The target was the bacterial ribosomal silencing factor RsfS.

Target sequence: MCTALRASSDKKALDIVVLDLREVATFTDYFMITSGTNQRQVQAIADEVVEQLKKEGTRAARVEGYKTAEWILVDYGDFVVHVFEEKARRFYDLERLWRDAARVPLPTDLADESESSLRRRQS

Starting minibinder: PGPARRRAIRRRLEVLLDEALAIAAQFQPFFEQDPDAALIFTRMFLRGLGRKSGLDPDEAEPTVDEIFEDEERILRLLEEKRRRAQ

A model of the two together, with the target as the first chain:
Amino acid sequence: MCTALRASSDKKALDIVVLDLREVATFTDYFMITSGTNQRQVQAIADEVVEQLKKEGTRAARVEGYKTAEWILVDYGDFVVHVFEEKARRFYDLERLWRDAARVPLPTDLADESESSLRRRQS
Amino acid sequence: PGPARRRAIRRRLEVLLDEALAIAAQFQPFFEQDPDAALIFTRMFLRGLGRKSGLDPDEAEPTVDEIFEDEERILRLLEEKRRRAQ
């Protein structure tokens, strides 16, 4: 999962959040949720995540929504990566749906960028 | 990967589909707004439950695809789960 976080940051993904689903769900262990500002960035984020994890020998089980890129879902089994266009993220609001899940702290440099963006949106 | 094995996989996935629908029904307000999202998430739940139960994801995927070709059925089953949860 650290590889997915770094790959997303390298493509300037916004508002990176990790939810720990292990105590609230049985179908996966973690969600990673992030945003791009447009379709091309959403695709670029997903592409980089897939590429960097493939270099580590981790293959995606399925990719959903790639062509429209309003919401790309990359299923790795034990964790699922969600890359949204910003308007779609607010519409689906997965963080509210899984608000009972614990949030996983991000590495320090990524946390600063994501927390700043998240605080602005929540205020 | 013969017919009998595919039928056994289908049977196991149909049981797990019931559980996936129960999970999806807990997120009622979200799925009422977007049936496409409901289908995507229910499929994700089914894949995850299958994997956790010991099914080989690659072997099960064609059957998952078959199950989700009938989108109207999945949405009807989800609606039934929502009503029973109420």

Every structure and outcome here was computed, so the rankings reflect predictions and not measured affinities.

The first candidate carried Leu49→Thr, in the binder's second helix, and was predicted to bind about as well as the start. Leucine only grazed the target's Thr26 and Phe27, and threonine did the same, so there was probably little hydrophobic contact to lose. The start remained the working design.

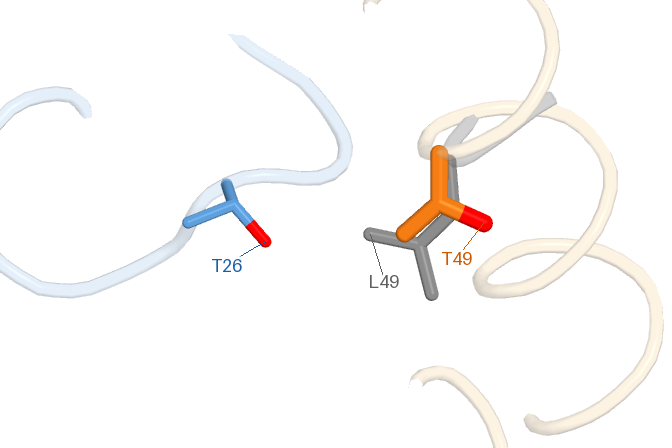
Leu49→Thr is shown beside target Thr26, with the old side chain in gray, the new one in orange and the target in blue. In every panel, a dashed line is a polar contact in that particular model; the text counts only contacts that most of the models share.

With Glu72→Asp, in the fourth helix, computed binding stayed level. The edit shortened the side chain while preserving its negative charge, and neither version made lasting contact with the target. It was not kept.

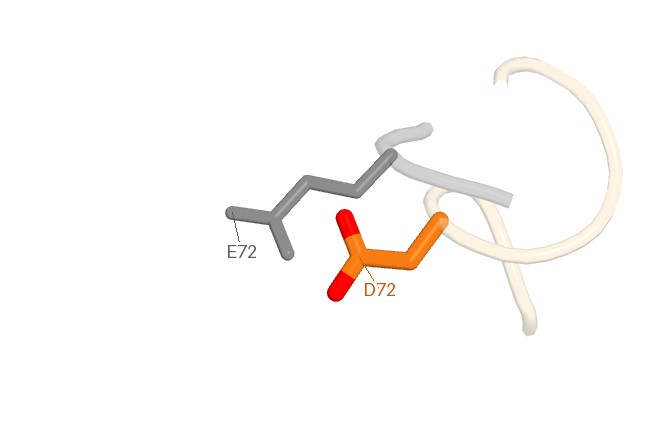
Glu72→Asp is shown with no target residue near enough to draw.

Arg43→Met, in the second helix, was predicted to bind far worse and was dropped. The arginine had rested against the target's Arg62, even though both are positively charged. With methionine, the binder could not be placed reliably on the target, so there were no new contacts to explain the loss.

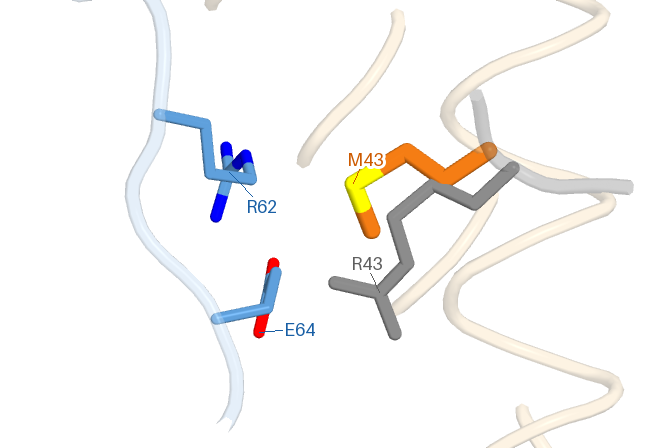
Arg43→Met appears with target Arg62 and Glu64.

Phe30→Gln, in the loop before the second helix, outperformed the working design in silico and replaced it. Phenylalanine had lain against the target's Trp71, Tyr92, Leu94 and Leu97, whereas glutamine met target Phe91 and Tyr92. Elsewhere, the binder's Phe27 reached target Leu94 and its Lys52 reached target Thr28, while its Met44 left the target's Phe27. A flexible polar residue may have let the binder settle more favorably.

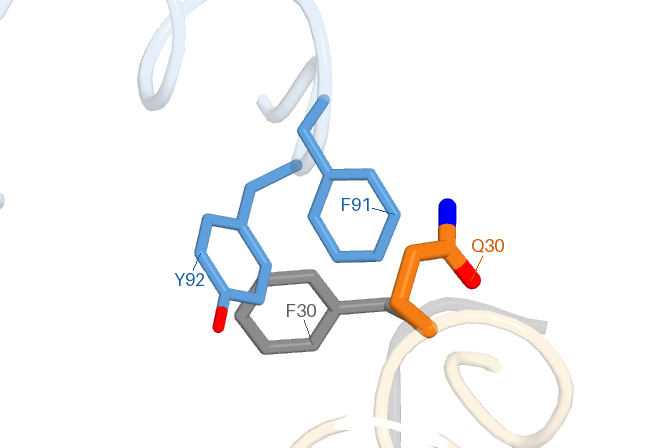
Phe30→Gln is drawn with target Phe91 and Tyr92, the old binder superimposed on the new pose.

Computed binding went down sharply with Arg43→Ile, and arginine stayed. In the working design, Arg43 now formed a salt bridge with the target's Glu64 as well as leaning on target Arg62. Isoleucine, short and uncharged, hardly reached Glu64. The binder's Arg47 also switched its salt bridge from target Asp75 to Glu64, a rearrangement that apparently could not make up for the loss.

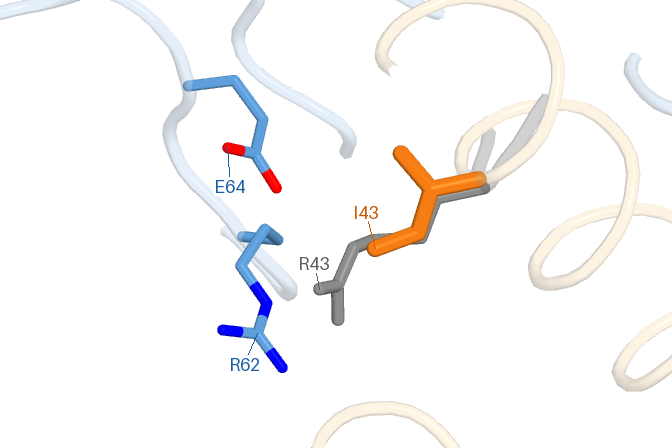
Target Arg62 and Glu64 accompany Arg43→Ile.

Phe45→Tyr, in the second helix, was comparable by the score and was not adopted. Phenylalanine had touched the target's Phe27 and Trp98, and tyrosine, with its added hydroxyl, kept only Phe27. The binder's Ile23 and Ile40 picked up target Trp98 and Trp71 respectively, so gains and losses may have balanced.

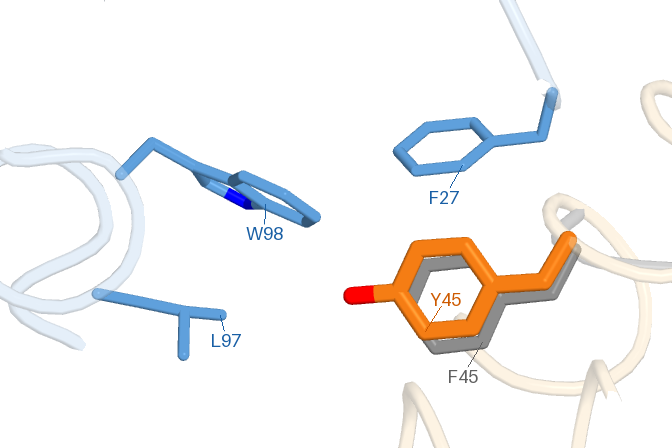
Phe45→Tyr is seen with target Phe27, Leu97 and Trp98.

The candidate with Phe41→Met, a turn earlier in that helix, was predicted to bind more tightly and became the working design. The ring had contacted the target's Trp71 and Leu94. Methionine retained only Trp71, but the binder's Met44 regained its contact with target Phe27. A pliable hydrophobic chain perhaps allowed the helix to sit better than a rigid ring did.

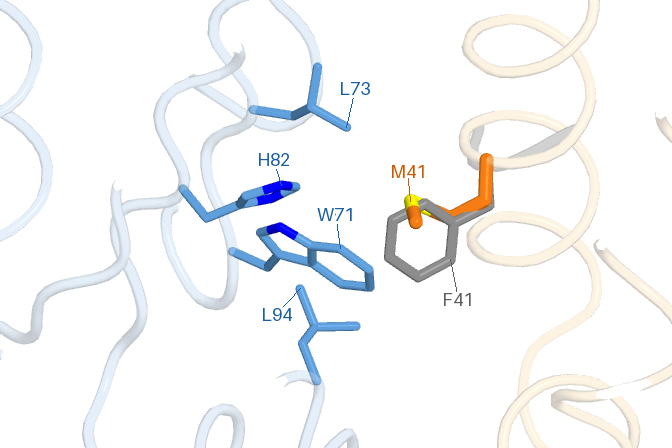
Phe41→Met is shown among target Trp71, Leu73, His82 and Leu94.

Gly2→Glu made no real difference to computed binding and was left out. The position lay in the loop at the binder's amino terminus, where neither glycine nor the charged glutamate had a consistent partner on the target.

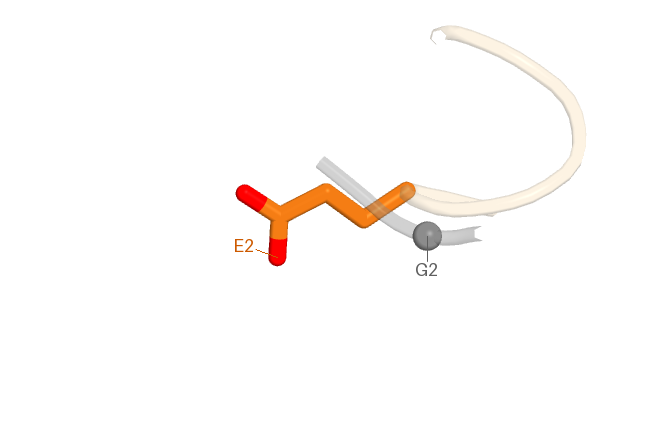
Gly2→Glu is drawn without target residues, as none lies close enough.

Arg47→Val, in the second helix, performed on a par with the working design in silico and was not carried forward. Arginine had lain along the target's Arg62 and formed a salt bridge with its Asp75, while valine held no stable contact. That bridge therefore seemed dispensable, possibly because pairing the charges only just repaid the cost of taking them out of water.

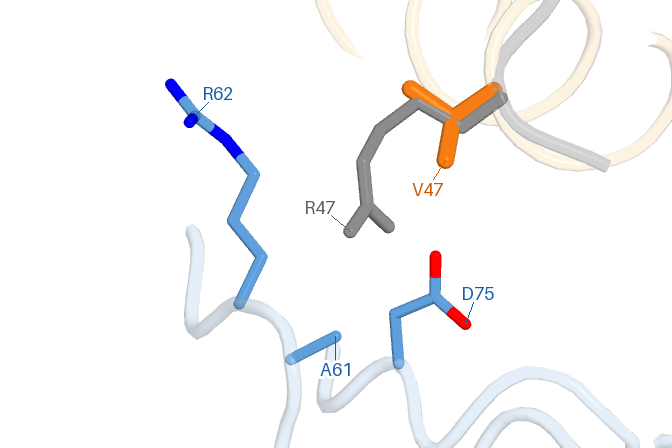
Arg47→Val appears with target Ala61, Arg62 and Asp75.

Phe45→Trp was far inferior by the score and was discarded. Both rings met the target's Phe27, but with tryptophan the binder's Arg51 lost its salt bridge to target Asp78. The larger indole gained no new partner and may have pushed this part of the helix out of position.

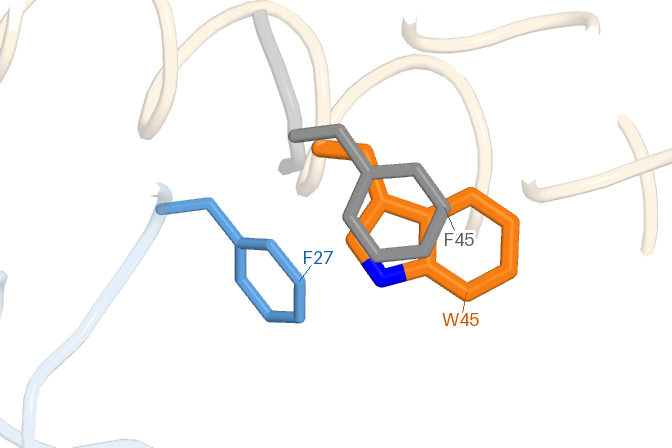
Phe45→Trp is shown next to the target's Phe27.

Arg47→His was predicted to bind more weakly, so the working design stood. Histidine stayed against the target's Arg62 and hydrogen-bonded to it, but the bridge to target Asp75 disappeared, and the binder's Arg43 no longer rested on Arg62. Since valine had given up the same bridge without penalty, the disturbance around Arg62 seemed the likelier cause.

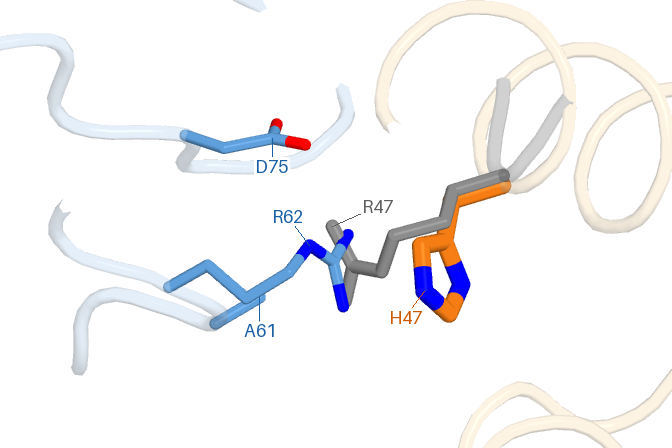
Target Ala61, Arg62 and Asp75 are drawn with Arg47→His.

With Phe45→Val, computed binding went up, and the edit was kept. Valine preserved the contact with the target's Phe27 using much less bulk. In the binder's loop, Gln28 gained target Leu97 and Phe31 gained target Trp71, while Gln30 and Gln33 stopped packing against target Tyr92 and Phe91 respectively. The smaller side chain may have permitted a favorable shift of the binder in this background.

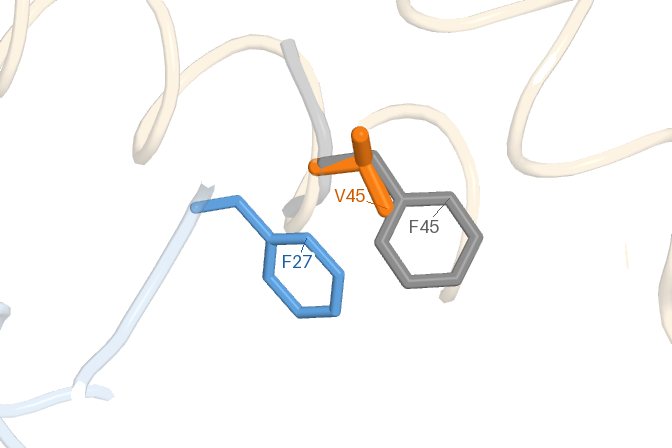
Phe45→Val is seen beside the target's Phe27.

Arg43→Val underperformed by a wide margin in silico and was set aside. Arginine had been paired with the target's Glu64, and valine had no dependable target contact at all. As with methionine and isoleucine, removing the positive charge was costly, suggesting that its value outweighed any repulsion from the target's nearby Arg62.

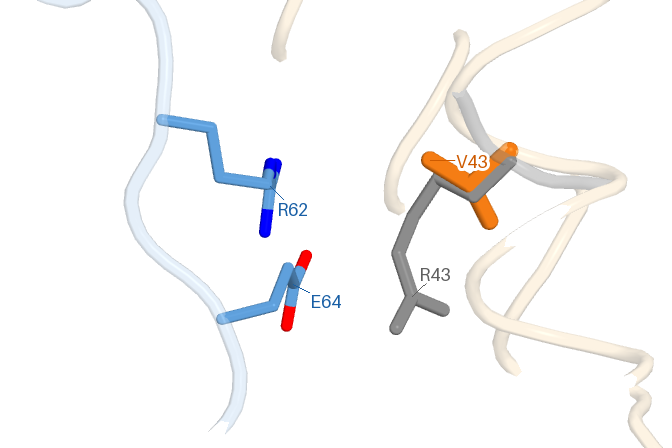
Arg43→Val is shown with target Arg62 and Glu64.

Asp34→Trp, in the loop leading into the second helix, was predicted to bind much more weakly and was rejected. Aspartate had made a hydrogen bond to the target's Tyr92. Tryptophan instead lay against target Tyr92 and Glu70, and the binder's Gln28 lost target Leu97. Extra surface was apparently a poor substitute for a small, well-placed hydrogen-bond acceptor.

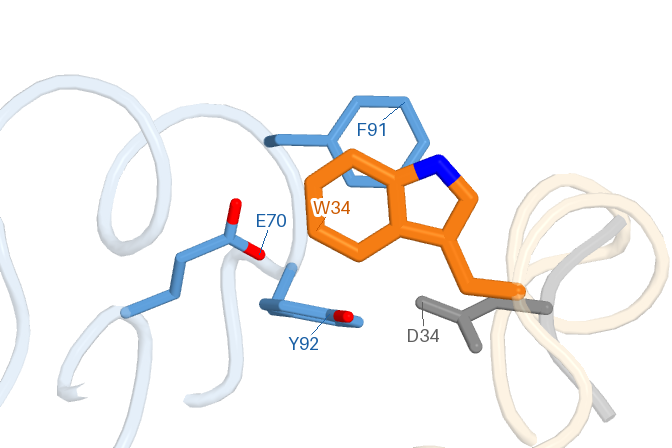
Asp34→Trp appears with target Glu70, Phe91 and Tyr92.

Glu61→Val, in the third helix, was superior by the score and entered the working design. A salt bridge to the target's Arg62 gave way to packing against the same residue, and the binder's Arg43 no longer had its charge close to Arg62. Valine may have suited the hydrocarbon stem of that target arginine, and reduced repulsion may also have helped.

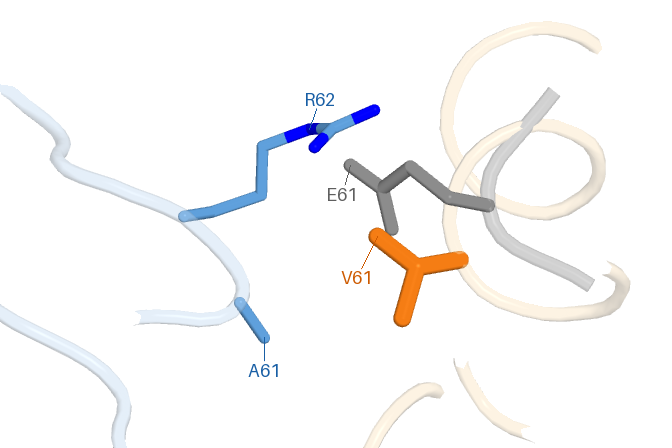
Glu61→Val is drawn with target Ala61 and Arg62.

Leu49→Ile left computed binding essentially unchanged, and leucine was retained. By now leucine sat against both Thr26 and Phe27 of the target, and its isomer kept only Phe27. The binder's own Phe27 and Met41 gained contact with target Trp98, which perhaps offset that loss.

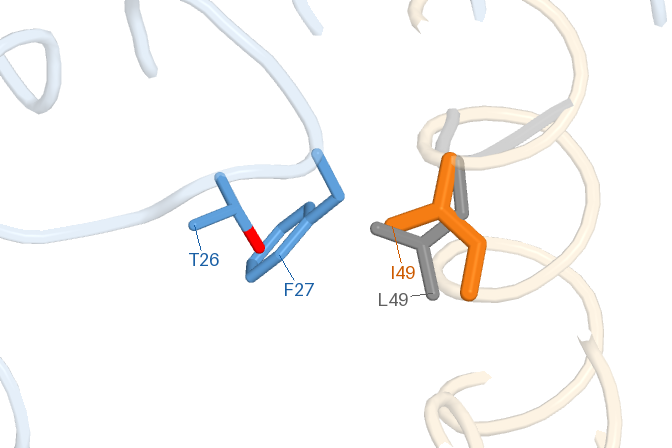
Leu49→Ile is shown by the target's Thr26 and Phe27.

The candidate combining Phe27→Leu + Ile40→Met + Val45→Phe was predicted to bind better, and all three edits were kept. In the binder's loop, Phe27 had rested on target Leu97, whereas leucine only brushed Leu97 and Trp98. In the second helix, Ile40 had met target Glu64, and the longer methionine extended to target Trp71 and Leu73 as well. The restored Phe45 held the target's Phe27 and added its Trp98, while the binder's Met41 gained target Leu94 and Trp98.

The helix may thus have taken over hydrophobic packing from the loop. No single edit could be credited, least of all the return to Phe45, since valine had earlier ranked above phenylalanine there.

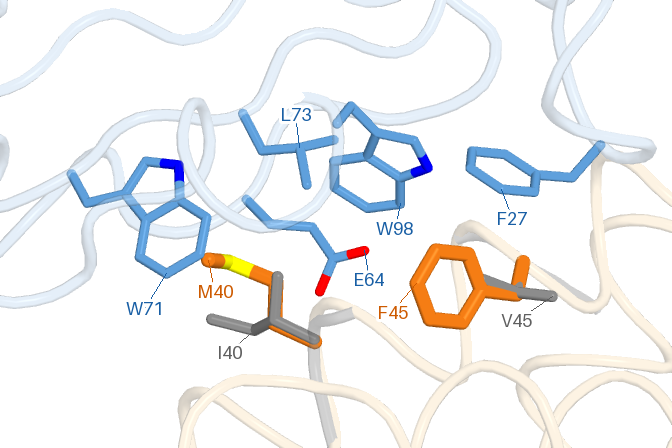
Ile40→Met + Val45→Phe are shown with target Phe27, Glu64, Trp71, Leu73 and Trp98.

That candidate was the best of the series, predicted to bind far better than the start and with a confidently modelled interface. It differed from the start by Phe27→Leu + Phe30→Gln + Ile40→Met + Phe41→Met + Glu61→Val.

Final sequence: PGPARRRAIRRRLEVLLDEALAIAAQLQPQFEQDPDAALMMTRMFLRGLGRKSGLDPDEAVPTVDEIFEDEERILRLLEEKRRRAQ

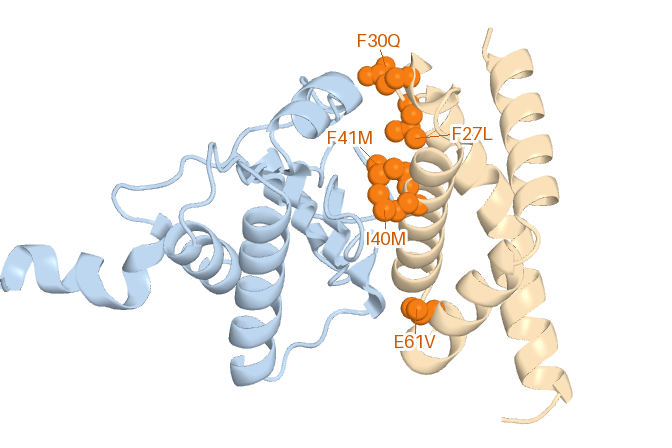
The whole final complex is shown with the target in pale blue, the binder in pale orange and the side chains that differ from the start as orange spheres.

So what did RsfS want from a binder? The predictions favored a helix with a flexible hydrophobic face. The binder's Met40, Met41 and Met44 together covered Phe31, Trp71, Leu73 and Val80 on the target's strands and reached its helical Leu94 and Trp98. Binder positions 45 and 49 met the target's Phe27. Valine or phenylalanine served at 45, depending on the background, while 49 tolerated threonine and isoleucine.

Around that core, the predictions favored specific polar partners. In the binder's loop, Gln30 hydrogen-bonded to the backbone of target Phe91 and Tyr92, and Asp34 bonded to Tyr92. The binder's Arg43 paired with target Glu64, and valine was preferred to glutamate at 61, against target Arg62. Binder Arg51, Lys52 and Asp65 bridged to target Asp78, Asp29 and Arg62 respectively, although none was tested by an edit.

The things to avoid, by these predictions, were hydrophobic replacements for the binder's Arg43, tryptophan at 34 or 45, and histidine at 47. Salt bridges were best judged one at a time: the one at 43 appeared important, the one at 47 optional, and the one at 61 worth trading for nonpolar contact.